User: How does a nanobody grip an acidic protein, where burying a charged group means giving up its water and every polar contact competes with solvent? My target is a TY-Chap N-terminal domain-containing protein from Nocardia.

Target sequence: MTDWDQFAEGLAQHLATLPTGAVVKIIESDESAEVPRYAQFLQSDTKLFAEVVGDDWLDEDKGAGEAGERLLAEAGWHQPDDAHSGNWWFDSAWPIDSAAYQRLASMVVTGLRDALRVTDLADFYYEAWNGNAGNRKLDLPLLGIPPLD

Starting nanobody: DVQLVESGGGLVQAGGSLRVSCAASGRIDSDYFIGWFRQAPGKEREFVAAIHWVARATYYADSVKGRFTISRDSAKNTVYLQMNSLKPEDTAVYYCAAIRKQLFGVDFSEDNVAYWGQGTQVTVSS

The two are predicted to dock like this:
């Protein structure tokens, strides 16, 4: 069972070293849902784009709801809009310092654990690859969750 | 393969309403939106509206917001476009499209359309 603090620390470290073109997805393994709860990242040459899934994608019982939306907004996530596919979003300049990566990782934990009410990471996995390098897979061992095989 | 079959086009007076339908068959999953493009005579085909195949996410071109509503009946694998307050400028062939979802952002350009329907004519008379 992965501790949320350890997950946040590992995520911050991995985000700080992503190559340009990197995509990272943190995804609930839920065979009953067509769209699972997730967070995702894209590293461009100038920005790190971060998103947490919005309620329009989720079954009503899995969404953040009013209380969760307040938590997401208070954590620093911008409101869902069409430009971000109805997801909560945060664009970070790149590069940024280690404290900024730690804050972003903490925002992700607030989104998943507190707003979306994920109880633990036991059913989560990650996908990571570099779209600028032929979709070569990236290893993120510090997350403490398995990759998609 | 995916097949898309439109129906419900026709002639309607300005200010009136019309609903067009798109029956989808084949393997469609959460990687797709189903939506509508339209092409008026002498103009390029333009995006109108889209709905995600399984989620509630919907999108509209600015020119139709507030007048058109896209919806889905999952039991029938059918997507509907309800067009209200129609104007002569809405006269076009309306095409159903299966549009590949992007990981980040939305891009309803024709470059992301994987499958097209044959089109249905909508004519709005003054």
């Amino acid at each position: 069972m992965t501790d949320w603090d350890q997950f946040a620390e590992g995520l911050a470290q991995h985000l700080a070293t992503l190559p340009t073109g990197a995509v990272v997805k943190i995804i609930e393994s839920d065979e009953s849902a067509e769209v699972p709860r997730y967070a995702q990242f894209l590293q461009s040459d100038t920005k790190l784009f971060a998103e947490v899934v919005g309620d329009d994608w989720l079954d009503e019982d899995k969404g953040a709801g009013e209380a969760g939306e307040r938590l997401l907004a208070e954590a620093g996530w911008h409101q869902p809009d069409d430009a971000h596919s109805g997801n909560w979003w945060f664009d970070s300049a790149w590069p940024i310092d280690s404290a900024a990566y730690q804050r972003l990782a903490s925002m992700v934990v607030t989104g998943l654990r507190d707003a979306l009410r994920v109880t633990d990471l036991a059913d989560f996995y990650y996908e990571a690859w570099n779209g600028n390098a032929g979709n070569r897979k990236l290893d993120l061992p510090l997350l403490g969750i398995p990759p998609l095989d | 393969d995916v097949q898309l079959v439109e129906s419900g086009g026709g002639l309607v007076q300005a200010g009136g309403s019309l609903r067009v339908s798109c029956a989808a068959s084949g393997r469609i999953d959460s990687d797709y939106f189903i939506g509508w493009f339209r092409q008026a005579p002498g103009k390029e085909r333009e995006f109108v509206a889209a709905i995600h195949w399984v989620a509630r996410a919907t999108y509209y071109a600015d020119s139709v917001k507030g007048r058109f509503t896209i919806s889905r009946d999952s039991a029938k694998n059918t997507v509907y476009l309800q067009m209200n307050s129609l104007k002569p400028e809405d006269t076009a062939v309306y095409y159903c499209a299966a549009i590949r979802k992007q990981l980040f952002g939305v891009d309803f350009s024709e470059d992301n359309v994987a499958y097209w329907g044959q089109g249905t004519q909508v004519t709005v008379s003054s």

Advisor: It has to repay that cost with close packing and well-placed hydrogen bonds, mostly through its binding loops, CDR1, CDR2 and CDR3. The starting design has no dependable predicted position on the target. All structures and outcomes here are computed, and none has been tested experimentally. Numbering runs sequentially along each chain rather than following an antibody scheme.

User: Do the binder replacements Phe33→Tyr and Ala55→Val improve binding?

Advisor: No, predicted binding is worse. The mutant adds a hydroxyl in CDR1 and a branched side chain in CDR2. Neither it nor the start docks convincingly, so no contact explains the drop.

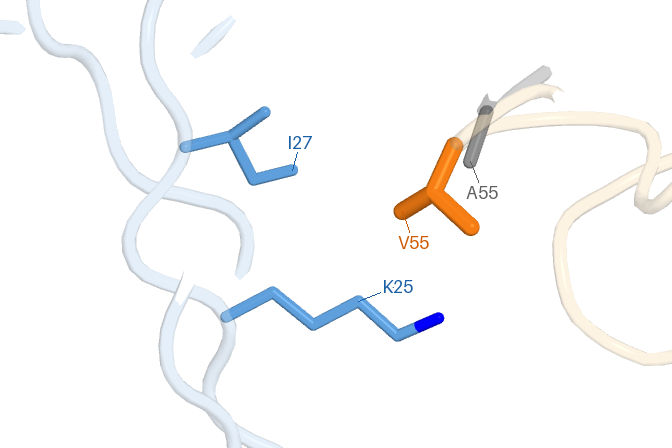
Ala55→Val near target Lys25 and Ile27, with the old binder overlaid on the new pose, the old side chain gray, the new one orange and target residues blue. Here and below, any dashes link polar atoms that lie close in one sampled model; only those that persist from model to model count as bonds in the text.

User: Tell me whether Val106→Tyr affects binding.

Advisor: It seems to: modelled binding weakens. A large aromatic ring in CDR3 offers more surface to bury than valine, but the binder still finds no definite place to bury it.

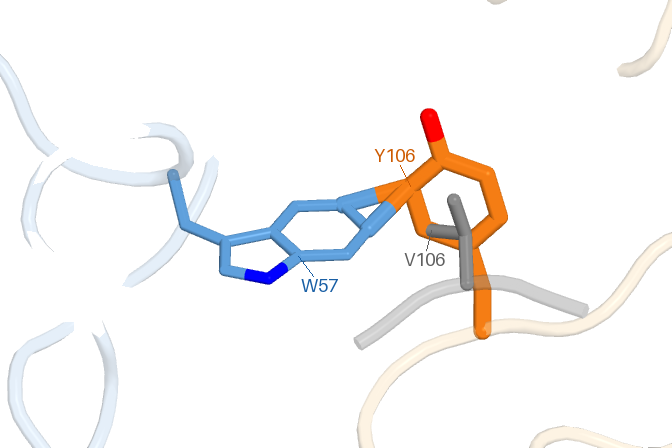
Val106→Tyr beside target Trp57, with the old binder overlaid on the new pose.

User: Suppose someone swaps in Arg100→Leu. Is that an upgrade?

Advisor: No, a predicted downgrade. CDR3 loses a positive charge, which could matter against an acidic target, though there is no trustworthy pose to support that inference.

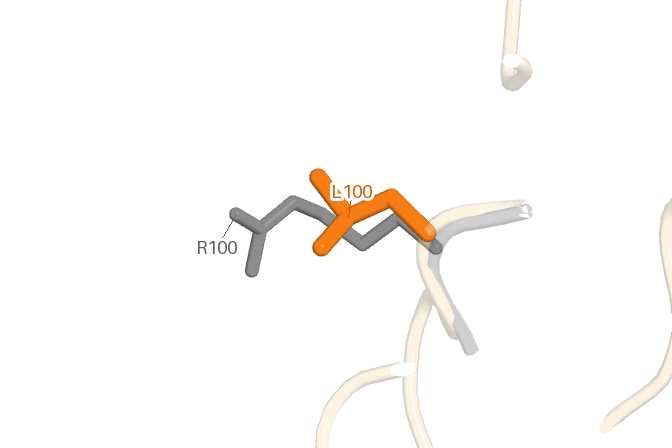
Arg100→Leu, with the old binder overlaid on the new pose and no target residue close enough to draw.

User: I need a binder at least as good as the running best. Does Phe33→Asn clear that bar?

Advisor: No, it is predicted to fall short. A small polar amide replaces the CDR1 ring, and the binder's placement remains uncertain.

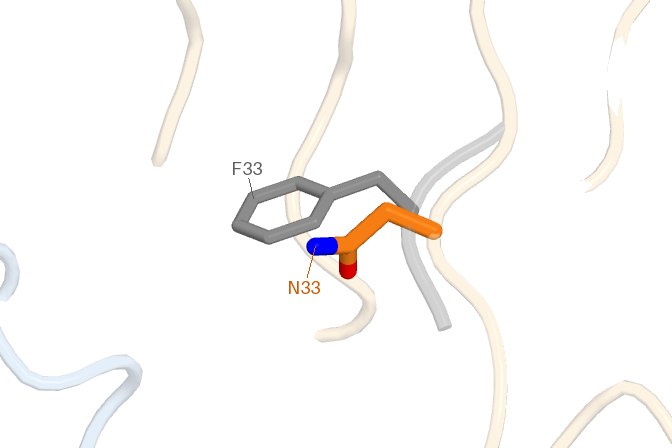
Phe33→Asn, with the old binder overlaid on the new pose and no target residue within drawing range.

User: Is the mutant with Ala55→Tyr and Arg56→Gln a stronger binder than the running best?

Advisor: No, it is expected to be weaker. CDR2 gains bulk and loses a charge at adjacent positions. The effects cannot be separated, and no reliable interface emerges.

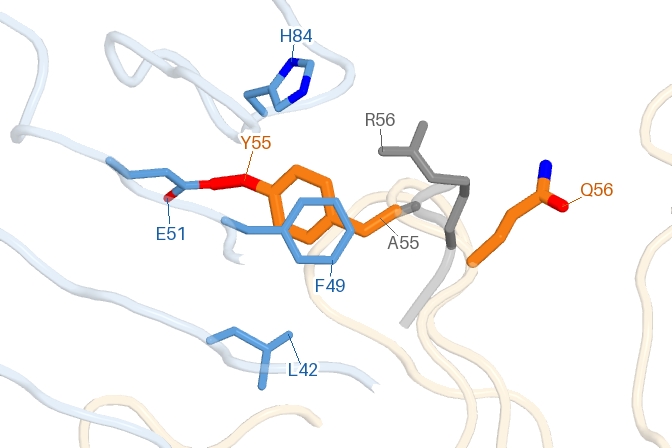
Ala55→Tyr and Arg56→Gln near target Leu42, Phe49, Glu51 and His84, with the old binder overlaid on the new pose.

User: How does Phe104→Leu stack up against the running best?

Advisor: Behind it, in the prediction. Leucine keeps this CDR3 position hydrophobic but gives up the flat aromatic face. The docking is too uncertain to show what that costs.

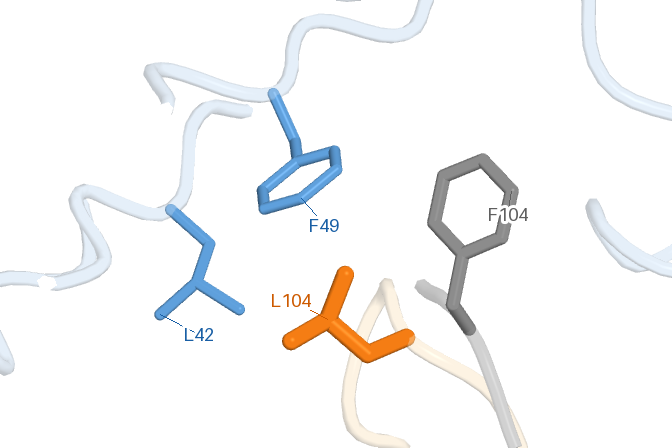
Phe104→Leu near target Leu42 and Phe49, with the old binder overlaid on the new pose.

User: Do Phe104→Tyr and Gly105→Lys together make it bind better?

Advisor: No, computed binding is worse. The ring gains a hydroxyl, while its flexible neighbor becomes a long, positively charged residue. Adding charge opposite to the target's does not settle this mutant into a pose.

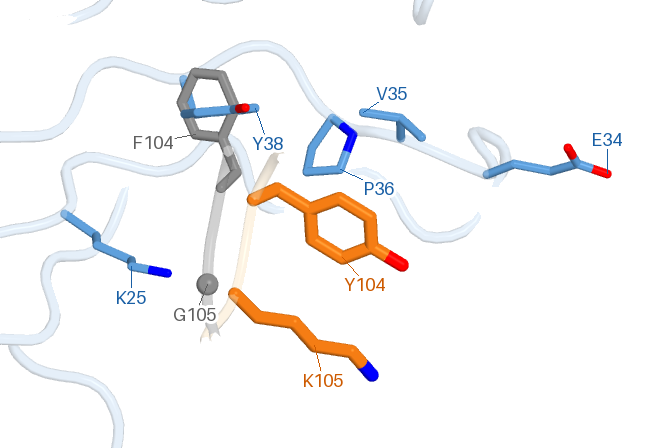
Phe104→Tyr and Gly105→Lys near target Lys25, Glu34, Val35, Pro36 and Tyr38, with the old binder overlaid on the new pose.

User: Does Gly105→Met alone have any effect?

Advisor: It appears to: predicted binding weakens. Glycine allows backbone turns that other residues make poorly, so methionine may restrict CDR3, but there are no dependable contacts to check this against.

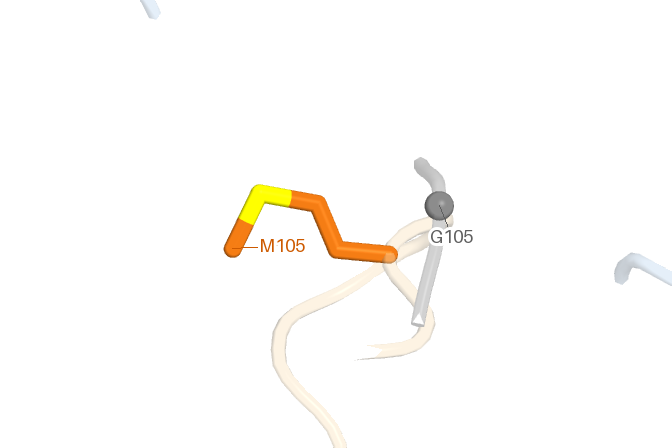
Gly105→Met, with the old binder overlaid on the new pose and no target residue near enough to show.

User: Would Thr58→Ile with Phe104→Ile be an upgrade?

Advisor: No, the prediction is a downgrade. CDR2 loses a hydroxyl and CDR3 trades its ring for a branched aliphatic group. With the binding mode unresolved, neither replacement can be singled out.

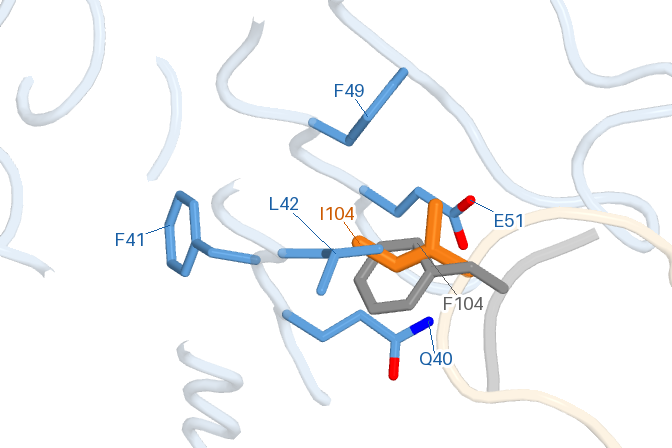
Phe104→Ile near target Gln40, Phe41, Leu42, Phe49 and Glu51.

User: Does the mutant with Tyr59→Arg and Phe104→Glu at least match the running best?

Advisor: No, it falls short in the model. Aromatic residues in CDR2 and CDR3 become charged ones, which are generally costlier to bury. Again, no credible pose shows whether that is the cause.

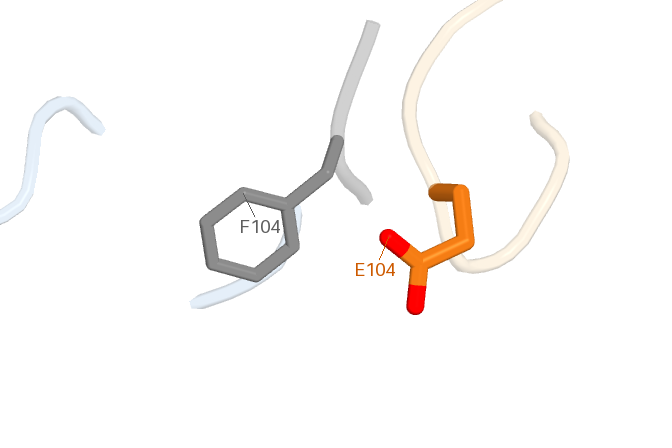
Phe104→Glu, with the old binder overlaid on the new pose and no target residue close enough to draw.

User: Is Phe104→Asn stronger than the running best?

Advisor: No, weaker by prediction, and still without a settled placement. Leucine and asparagine each do worse as the sole replacement here, suggesting that the phenylalanine ring offers something these smaller groups lack.

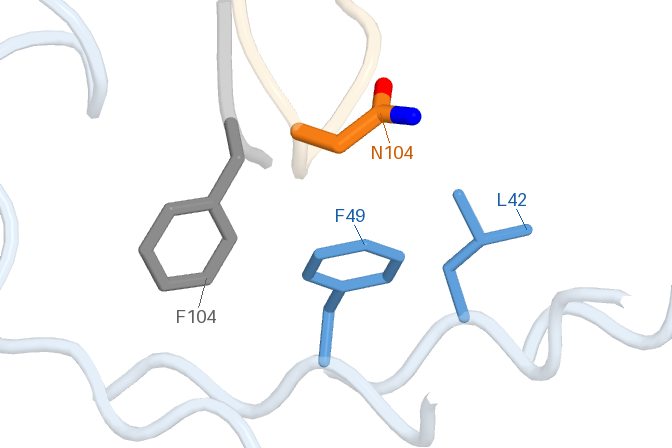
Phe104→Asn near target Leu42 and Phe49, with the old binder overlaid on the new pose.

User: How does Lys101→Arg compare?

Advisor: It is predicted to trail, so the start remains the running best. This CDR3 replacement keeps the charge but swaps an amine for a broad, flat guanidinium. No reliable contacts account for the difference.

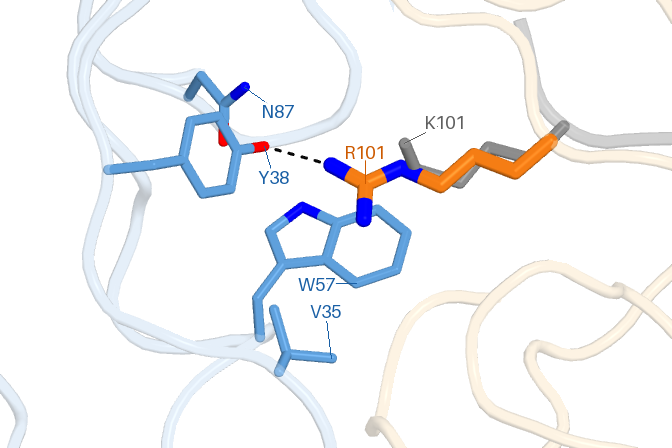
Lys101→Arg near target Val35, Tyr38, Trp57 and Asn87.

User: Do Ala57→Leu and Asp111→Ser improve binding?

Advisor: Yes, predicted binding rises sharply, and both replacements carry into the new running best. The binder now has a defined pose, with its CDR2 Leu57 resting against the target's Asp56 and Trp57. Leucine plausibly covers more of that helical surface than alanine can.

The binder's Ser111, in CDR3, makes no lasting contact with the target, though losing the aspartate might ease repulsion or alter the loop's shape. Since the replacements arrive together, neither gets sole credit.

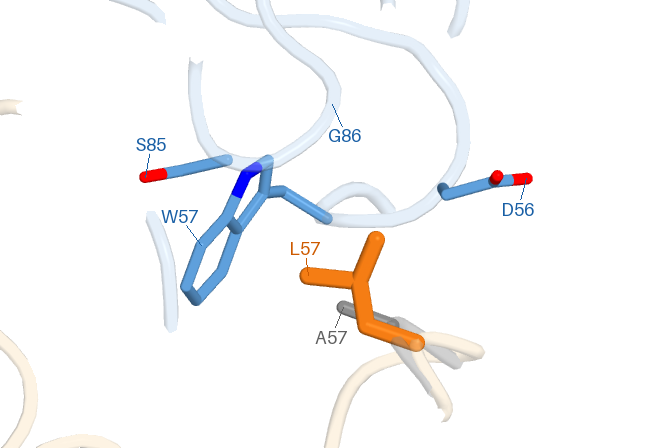
Ala57→Leu beside target Asp56, Trp57, Ser85 and Gly86.

User: Tell me whether adding Ser30→Tyr and Gly105→Arg affects binding.

Advisor: It seems to: modelled binding weakens greatly. In the running best, Ser30 in CDR1 just grazes the target's Glu34 and Val35, while Gly105 in CDR3 brushes its Ala83 and Ser85. With large side chains at both positions, the defined pose is lost. Those light contacts may leave little room to grow, but either replacement could be responsible.

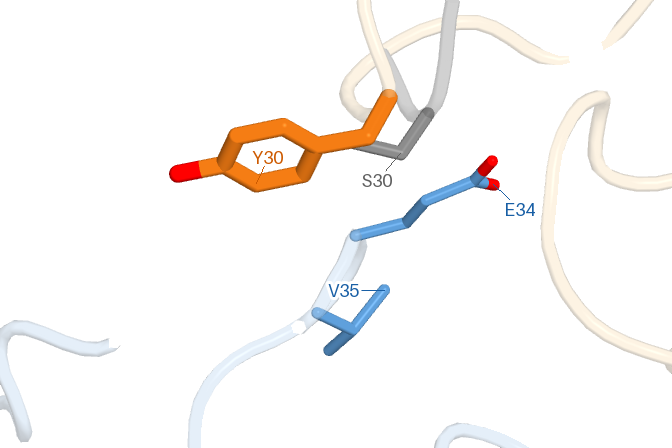
Ser30→Tyr beside target Glu34 and Val35.

User: Suppose someone swaps in Val54→Asn and Ala55→Phe. Is that an upgrade?

Advisor: No, a large predicted downgrade. Beforehand, the binder's Val54 lies against target Glu34 and its Ala55 against target Trp57. Afterwards, the binder has no dependable placement. Asparagine may spoil a nonpolar contact, or phenylalanine may crowd a spot where a methyl group fits; the mutant cannot distinguish these.

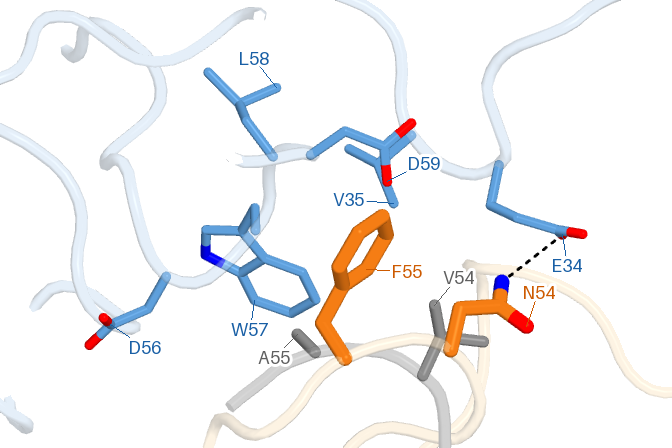
Val54→Asn and Ala55→Phe near target Glu34, Val35, Asp56, Trp57, Leu58 and Asp59.

User: Is Leu57→His at least as good as the running best?

Advisor: No, it is predicted to fall far short. Histidine keeps leucine's contact with target Asp56 and Trp57, and even adds a hydrogen bond to that tryptophan. Next door, however, the binder's Arg56 loses its backbone-to-backbone hydrogen bond with target Asp56 and its hydrogen bond to the backbone of target Leu58. The polar ring may shift CDR2 enough to cost more than its own new bond repays.

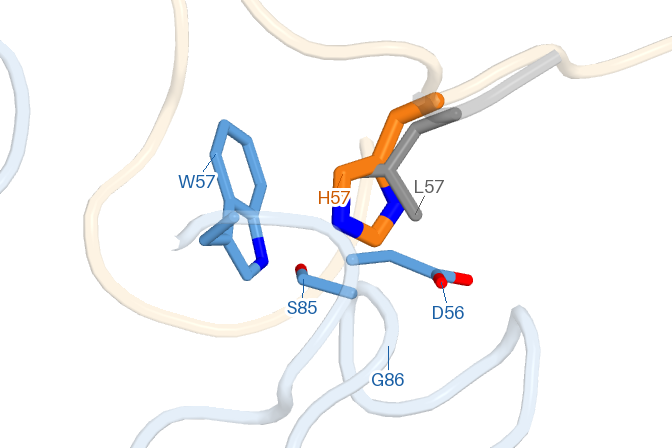
Leu57→His beside target Asp56, Trp57, Ser85 and Gly86.

User: Is Leu57→Pro a stronger binder than the running best?

Advisor: Yes, it is predicted to be stronger, and it becomes the running best. Proline sits against target Asp56 and Trp57 just as leucine does, so the contacts alone do not explain the gain. Its ring restricts the backbone, which may hold CDR2 in its binding shape while still supplying a nonpolar surface. That reading fits the series: alanine offers less surface and little restraint, leucine supplies surface, and histidine disturbs its neighbor's bonds.

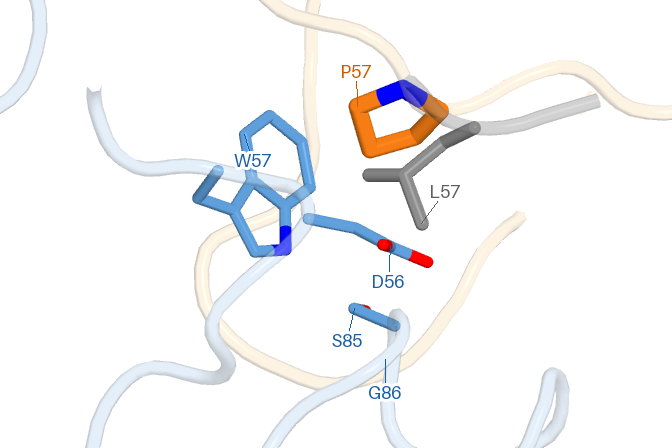
Leu57→Pro beside target Asp56, Trp57, Ser85 and Gly86.

User: How does Arg56→Ala stack up against the running best?

Advisor: Far behind it, according to the prediction. The binder's Arg56 hydrogen-bonds to the backbone of target Asp55 and Leu58 and lies along target Asp56. Alanine retains only the backbone-to-backbone bond with Asp56. This single replacement points to the arginine side chain as an anchor, probably because it has the reach and the donors to satisfy backbone carbonyls at the end of a helix. Its charge may also suit this acidic stretch, although no salt bridge is modelled.

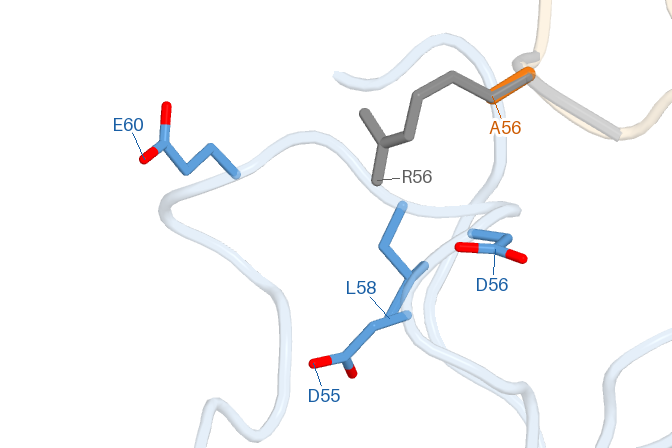
Arg56→Ala beside target Asp55, Asp56, Leu58 and Glu60.

User: Which design is best overall?

Advisor: The one carrying Ala57→Pro and Asp111→Ser relative to the start. Its predicted binding is far better, and its interface is modelled with confidence.

Final nanobody: DVQLVESGGGLVQAGGSLRVSCAASGRIDSDYFIGWFRQAPGKEREFVAAIHWVARPTYYADSVKGRFTISRDSAKNTVYLQMNSLKPEDTAVYYCAAIRKQLFGVDFSESNVAYWGQGTQVTVSS

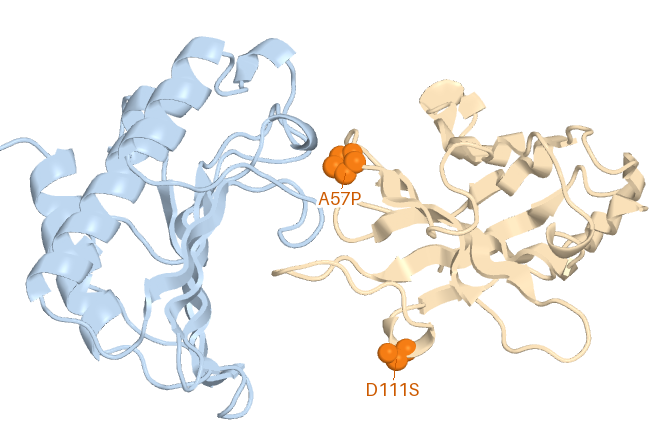
The whole final complex, with the target pale blue, the binder pale orange and side chains that differ from the start as orange spheres.

User: What does this target want from a binder?

Advisor: The predictions favor a grip shared between CDR2 and CDR3. The target's Trp57 is a hub, surrounded by the binder's His52, Ala55, Pro57 and Lys101. The best-supported preferences are a long hydrogen-bond donor, arginine, at binder position 56 and a nonpolar residue at 57, with rigid proline ahead of leucine. Nearby, the binder's Val54 meets target Glu34 and its Tyr59 meets target Asp82.

In CDR3, the predictions favor hydrophobic side chains against the target's strands. The binder's Leu103 rests on target Lys25 and Trp129, and its backbone hydrogen-bonds to target Gln40. The binder's Phe104 covers target Gln40, Phe41, Leu42 and Glu51. Target Ser85 has a hydrogen bond with the backbone of binder Gly105 and contacts binder Val106. Keeping the aromatic ring at 104 and glycine at 105 looks sensible, though their single replacements are compared only with the poorly placed starting design.

The predictions disfavor trimming the binder's Arg56 to alanine or putting histidine at 57, where a new hydrogen bond comes with the loss of neighboring ones. They also disfavor enlarging binder positions 30 and 105 together, or combining a polar residue at 54 with a bulky one at 55.